Interviewer: What surface does the binder cover?

Designer: A largely hydrophobic patch of a gammaproteobacterial DNA cytosine methyltransferase, formed by several strands, a helix and nearby loops. Structures and outcomes here are computed, not measured: each effect rests on how a predicted interface is rated.

Interviewer: The target is MSKAPVVIDLFCGCGGFGLGAKLAGFDVIAAVDIDATLQSAYARNFPNTKIINGDISLLGESEWNSIILSKKIDGIIGGPPCQGYSRMGHSDVNDPRRSLLRHFFRTVNIIKPKFFVMGNVECTMDEKNVYELKSALKILDADYQVLDPMIIDASDFGAPTRRRRVVVIGFIILT

The starting minibinder, our first reference, is MLKKFFDVLPKDVLVYILRFIFAFFDQDDLTDKYYSDDFRKLYKKLRKLLSKDVDDYSDDDYKELKELFEEFIKIMKKQ

Computed backbone of the complex, before any changes:
């Protein structure tokens, strides 16, 4: 019997990606977002998920080791905003904490899952956002391969209008 | 790149990832004028295959999944 892949939901909000992951059959063991109000809604709908209310830029190797313990993580999902910046990233252009997009991939490098699925409801493929995505992807460990980004034009759950999403799928290559 | 995606990941993990991707579509999107007839036919085949219990997937099912997703990627690039 196949076991459900174990995943972490980054930038989880109130649970849009989490709901999609649950419907797909993933086991979401931890979810991260800085907004405590959105996390309260997430916690009510996902009672078995460890809720982490915090700034992802402050979660390094030791913090993640404490969250994961010895569990093997199959995947990372999440929808970082293309233009989001953490509060800690303003003074150093090389500081990975400047971009939430970069922190997604930095977290991938720390956890080393088999795969990741990154989606952004508000991201467009305009020139600025493409440059930001390409720049952030350079952080990713060379052991990962990334499929060409896909644009999915679909309605959000319960939303009155269609929204474009950029979906980025990556996976680890073991030599 | 797409070949490596299918070759490297465990076959059951691929099913879960694709279920997740296609969870963003609903049935009303299938009737939208913005999607071609080719997309609608493909999506119906994918949805049917992805609804099958992962433990019941044959080698032929995985081959079909790969072919349908490759075609999906081609259609999405034309849009």
């Amino acid at each position: 019997m196949s076991k459900a892949p174990v995943v972490i939901d980054l930038f989880c909000g109130c649970g849009g990606f989490g709901l999609g992951a649950k419907l797909a059959g993933f086991d979401v063991i931890a979810a991260v977002d800085i907004d405590a109000t959105l996390q309260s809604a997430y916690a009510r709908n996902f009672p078995n998920t460890k809720i982490i209310n915090g700034d992802i830029s402050l979660l390094g190797e030791s913090e993640w080791n404490s969250i994961i313990l010895s569990k093997k993580i199959d995947g990372i999902i999440g929808g970082p905003p293309c233009q989001g910046y953490s509060r800690m990233g303003h003074s150093d252009v090389n500081d990975p904490r400047r971009s939430l997009l970069r922190h997604f991939f930095r977290t991938v490098n720390i956890i080393k899952p088999k795969f990741f699925v990154m989606g952004n409801v508000e991201c467009t493929m305009d020139e600025k956002n493409v440059y930001e995505l390409k720049s952030a992807l350079k952080i990713l460990d060379a052991d990962y391969q990334v499929l060409d980004p896909m644009i999915i034009d679909a309605s959000d759950f319960g939303a009155p209008t269609r929204r474009r999403r950029v979906v980025v799928i990556g996976f680890i290559i073991l030599t | 790149m797409l070949k490596k995606f299918f070759d490297v990941l465990p076959k059951d993990v691929l099913v879960y990832i694709l279920r997740f991707i296609f969870a963003f579509f609903d049935q009303d999107d299938l009737t939208d004028k913005y999607y071609s007839d080719d997309f609608r036919k493909l999506y119906k085949k994918l949805r049917k295959l992805l609804s099958k219990d992962v433990d019941d997937y044959s080698d032929d099912d995985y081959k079909e999944l790969k072919e349908l997703f490759e075609e999906f990627i081609k259609i999405m690039k034309k849009q």

With F5M, V8R and D55E, is the binder predicted to attach better?

Designer: No, less well. In the binder's first helix, F5 lies against target L147, I169 and F171, whereas M5 only grazes L147 and F171. R8 keeps target I173 but loses F171, and E55 drops the loop's hydrogen bonds to target S2. Any of these losses could matter.

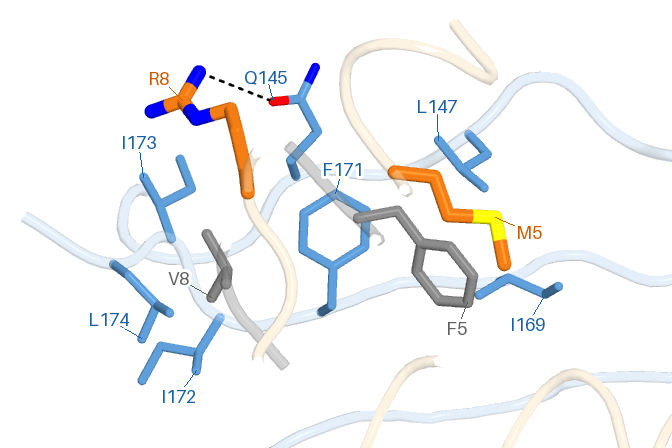
V8R and F5M near target L147, I169, F171 and I173, with old side chains gray, new ones orange and target residues blue. The close-ups each come from a single predicted structure, whose polar contacts are dashed; the discussion ignores those that don't recur across predictions.

Interviewer: Is the K4L candidate expected to bind more tightly than the reference?

Designer: Yes, more tightly, and it becomes the reference. Both side chains reach from the first helix to target F171, but leucine probably suits that aromatic ring better than charged lysine. Binder M76 also gains target I152.

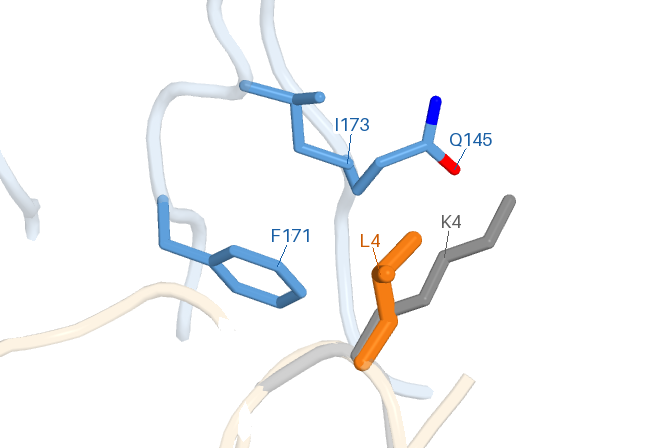
K4L beside target Q145, F171 and I173.

Interviewer: Does I17V retain less predicted affinity?

Designer: Yes, less. This second-helix residue touches target F115 either way, so the contacts don't explain the drop. Valine, one carbon smaller, may fill the space less completely.

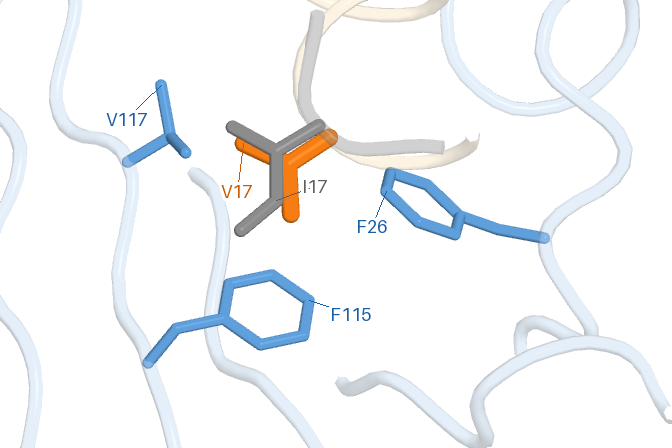
I17V with target F26, F115 and V117.

Interviewer: Is V13I with F24L and I73M better, worse or the same for modelled binding?

Designer: Better, so all three carry forward. Each keeps its target partner: I13 and L24 in the second helix meet F115 and F17 respectively, and M73 in the fourth meets M150. Binder I21 also gains M150. The hydrophobic fit may be closer, though no single edit can take the credit.

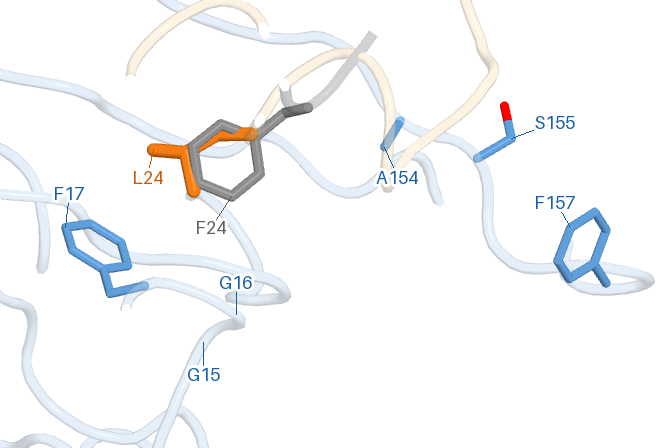
F24L near target G16, F17 and F157.

Interviewer: After F69Y, does the model have the binder attaching better?

Designer: No, less well. In the fourth helix, tyrosine rests on target M150, which phenylalanine only brushes, but binder Y16 loses target A4 and binder K77 loses its packing against target D148. The added hydroxyl may sit poorly in these nonpolar surroundings.

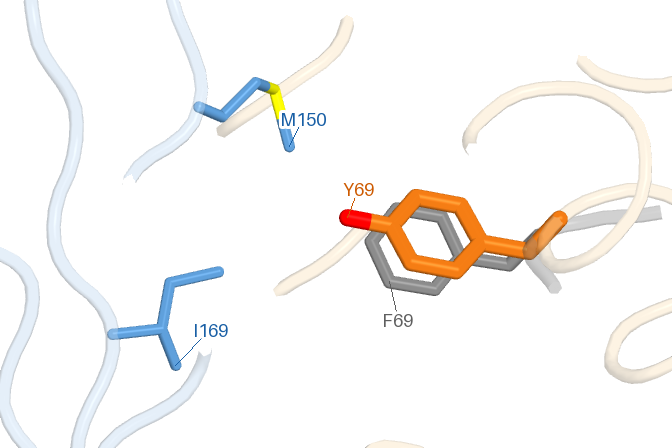
F69Y beside target M150 and I169.

Interviewer: Do V8Y, L30Y and Q79V give tighter predicted binding?

Designer: No, about as tight, so the reference stays. Y8 keeps target I173, and Y30 in a loop adds target R162 to A154. Terminal V79 spreads from target I151 onto V130, L133, P149 and V166, with a backbone hydrogen bond to P149. However, binder K77 loses its salt bridge to target D148, so gains and losses may cancel.

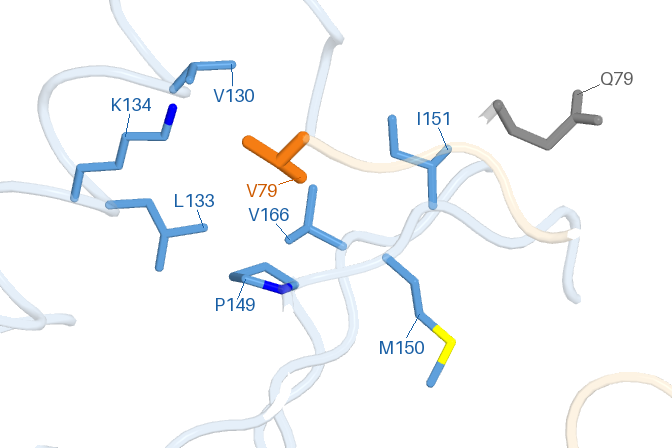
Q79V near target V130, L133, P149, I151 and V166, with the old binder laid onto the new pose.

Interviewer: Does the candidate with L4N, L24M and K77R keep less affinity in the model?

Designer: Yes, it keeps less. N4 still touches target F171 and adds a hydrogen bond to Q145, M24 stays on target F17, and R77 preserves the salt bridge. Elsewhere, binder Q27 and Y35 lose hydrogen bonds to the target backbone at G16 and D153. Those losses, or a polar group returning to position 4, might be responsible.

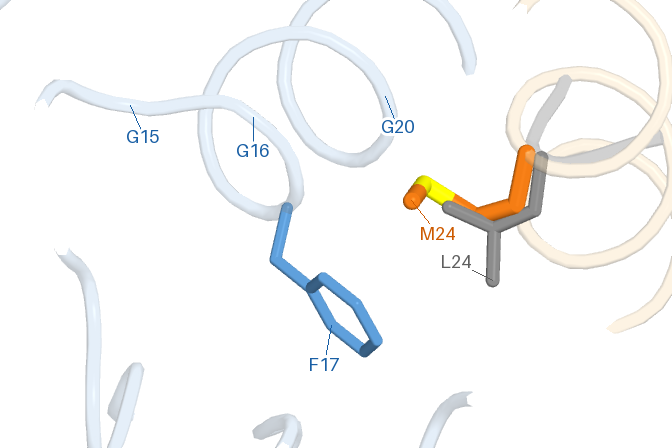
L24M beside target G16, F17 and G20.

Interviewer: How does predicted binding compare for Y16I, K77H and Q79L?

Designer: It is worse. In the second helix, I16 trades target A4 for A24. H77 moves to target I151 and gives up the D148 salt bridge, plausibly because histidine is shorter and mostly uncharged. L79 gains hydrophobic partners, including target M125 and V130, without rescuing the combination.

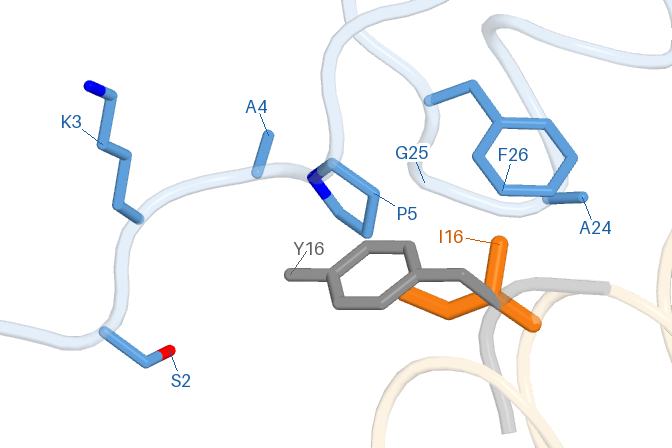
Y16I among target A4, P5, A24, G25 and F26.

Interviewer: Should we expect better attachment after L2M, L9I and L30M?

Designer: No, poorer attachment. M2 has only a faint hold on target L147. In the loops, I9 keeps target F171 but loses K114, and M30 leaves target A154 without finding a steady partner. All remain hydrophobic, which suggests that shape matters too.

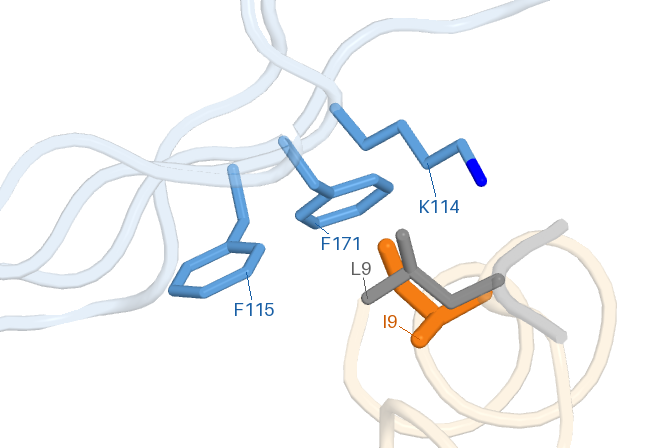
L9I with target K114, F115 and F171.

Interviewer: Is binding modelled as tighter with F5W, L9F and F72Y?

Designer: No, less tight. W5 keeps all three of F5's partners, F9 swaps target K114 for F115, and Y72 in the fourth helix shifts its light contact from target M150 to I151, I152 and D153. Binder Q27 loses its hydrogen bond and binder D28 its salt bridge to target R165. The added bulk may disturb the overall fit.

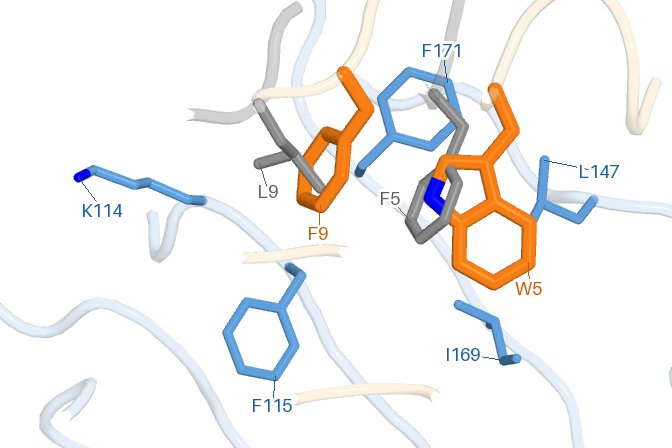
F5W and L9F near target F115, L147, I169 and F171.

Interviewer: Does F5I alone retain less computed affinity?

Designer: Yes, far less. Isoleucine touches only target F171, losing L147 and I169, and binder Y35 loses its hydrogen bond to target D153. The phenyl ring appears to span three hydrophobic side chains in a way that a shorter, branched residue cannot.

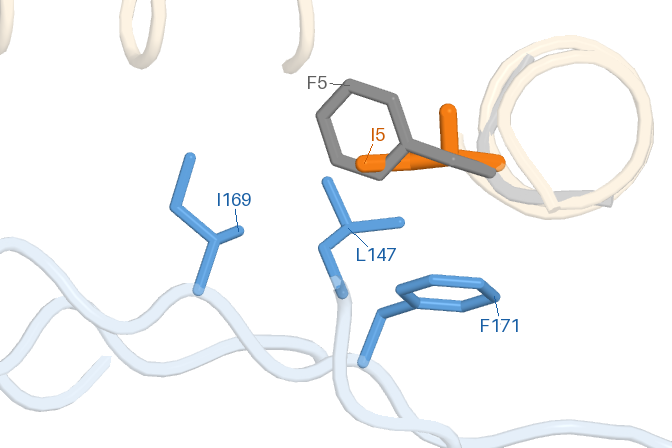
F5I beside target L147, I169 and F171.

Interviewer: Are I21V, F25L and D28A together predicted to be better, worse or the same?

Designer: Better, and this candidate becomes the reference. In the second helix, V21 keeps target V117, M150 and I169 and adds V167, while L25 stays on target I152. A28 gives up the R165 salt bridge, but its loop neighbor D29 gains a backbone hydrogen bond with target S155 and contact with F157. Smaller side chains may let this stretch settle closer, though their separate contributions are unknown.

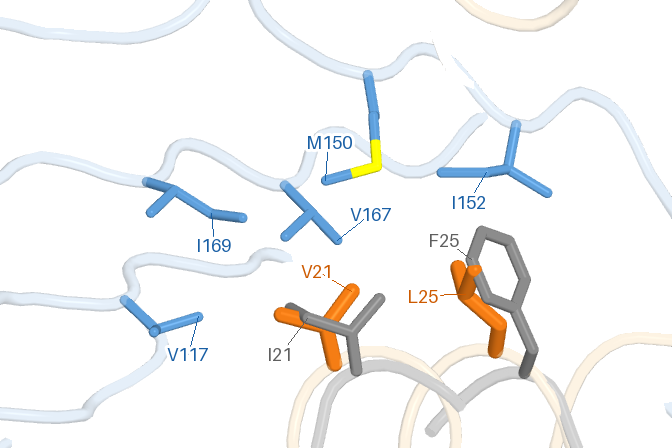
I21V and F25L against target V117, M150, I152, V167 and I169.

Interviewer: Does M76A improve predicted attachment?

Designer: No, it is about as before, and the edit is not kept. Alanine in the fourth helix still touches target M150 and adds a backbone hydrogen bond with I151. Methionine's length seems dispensable here.

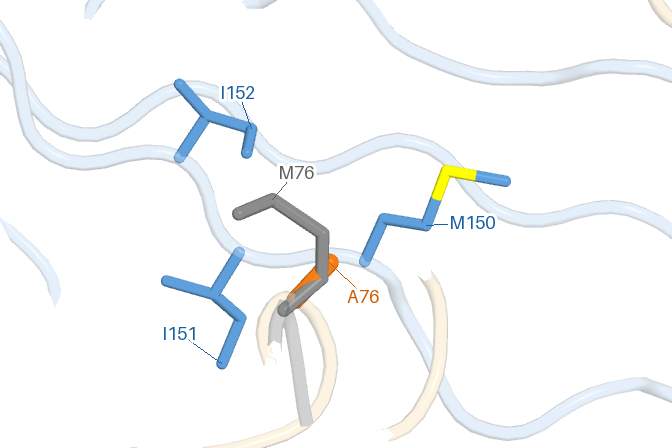
M76A near target M150, I151 and I152.

Interviewer: Is the Q79H candidate expected to bind more tightly?

Designer: No, about as tightly, so Q79 stays. Histidine loosens the contact with target I151, and binder F20 loses target A24. The chain's last side chain apparently contributes little.

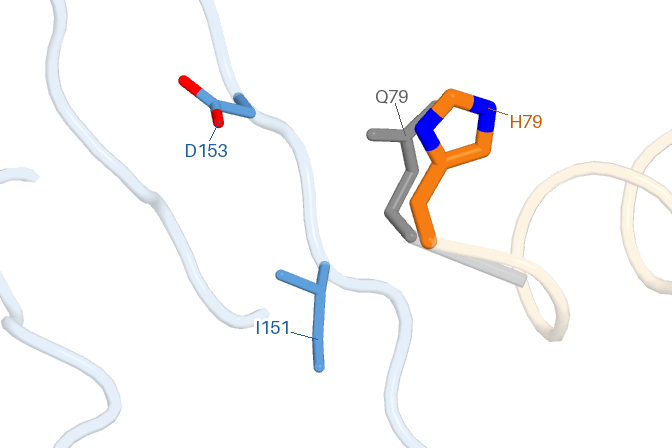
Q79H beside target I151 and D153.

Interviewer: Do F20Y, L25V and K77H leave less predicted affinity?

Designer: No, about the same, and the reference stands. In the second helix, Y20 loses target F17 but keeps G20, A21, A24, F26, I77 and V117. V25 holds target I152, while H77 loses the salt bridge. Binder L24 gains target G119 and N120, which may compensate. So that salt bridge is not indispensable.

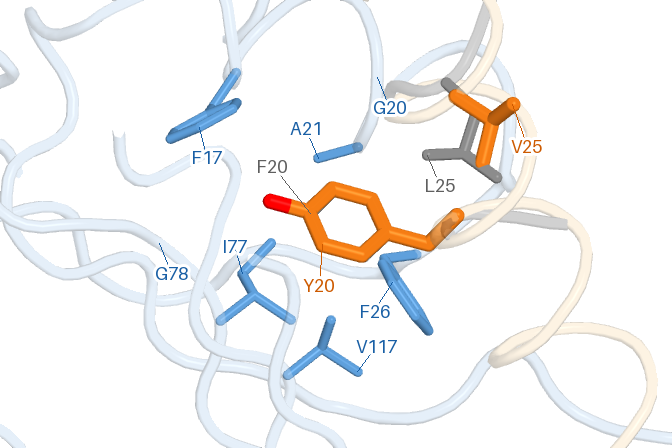
F20Y and L25V, with target F17, G20, A21, F26, I77 and V117.

Interviewer: Is modelled binding better, worse or the same with L9M, D12N and L25N?

Designer: Worse. M9 exchanges target K114 and F171 for F115, and N12, in the second helix, weakens the contact with target S2. N25 still meets target I152, but sets a polar amide against a hydrocarbon side chain, a possible cost. Binder V21 also loses target V117.

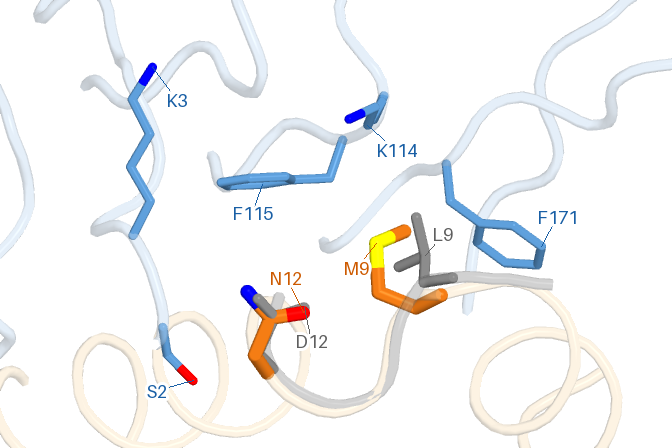
L9M and D12N near target S2, K3, K114, F115 and F171.

Interviewer: With L24M, L25Y and D55Y, is the binder predicted to attach better?

Designer: No, less well. M24 adds target I152 and V167 to F17, and Y25 keeps I152, but Y55 forfeits the hydrogen bonds to target S2. Binder V21 again loses target V117. Crowding along the second helix or the lost hydrogen bonds could explain it.

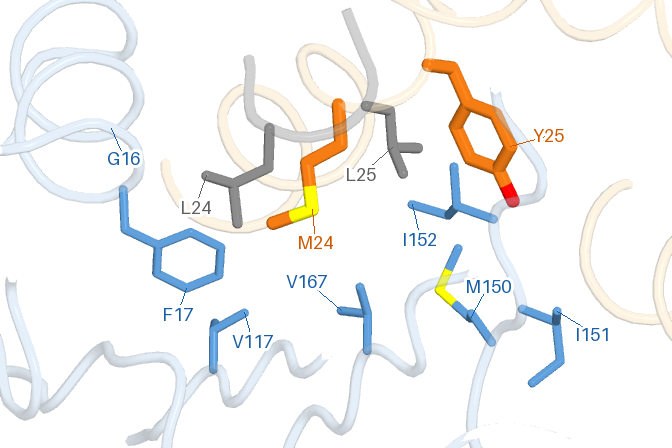
L24M and L25Y among target F17, M150, I152 and V167.

Interviewer: Which design is best overall?

Designer: The one carrying K4L, V13I, I21V, F24L, F25L, D28A and I73M. Its modelled interface is confident, and it is predicted to bind far better than the start.

Its sequence is MLKLFFDVLPKDILVYILRFVFALLDQADLTDKYYSDDFRKLYKKLRKLLSKDVDDYSDDDYKELKELFEEFMKIMKKQ

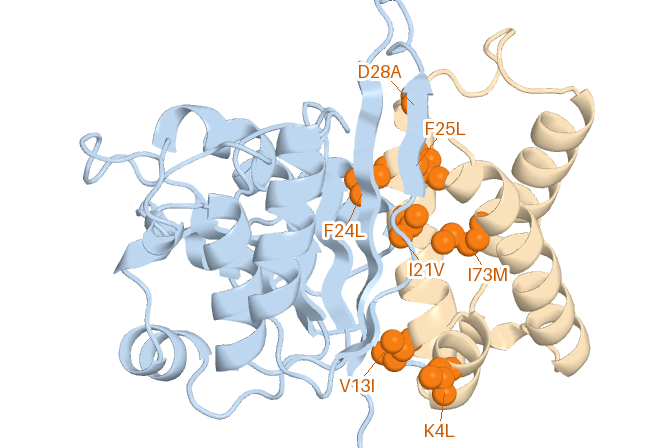
The whole final complex, with the target pale blue, the binder pale orange and side chains that differ from the start as orange spheres.

Interviewer: What does this target want from a binder?

Designer: The predictions favor well-fitted hydrophobic side chains. Single edits give the clearest evidence: leucine at binder position 4 against target F171, phenylalanine at 5 across L147, I169 and F171, isoleucine at 17 against F115, and phenylalanine rather than tyrosine at 69.

Grouped edits support binder I13 on target F115, M73 on M150, and the modest aliphatic residues V21, L24 and L25 over the target's strands and F17, along with A28. An aromatic ring at binder position 20 covers the pocket around target F26 and V117. Binder positions 76 and 79 look tolerant.

The predictions argue against shortening binder F5 or I17. More tentatively, they argue against replacing binder L9 or losing the hydrogen bonds from binder Y35 and D55 to target D153 and S2, since each occurs only in candidates with weaker predicted binding. Extra contacts alone do not ensure a better prediction.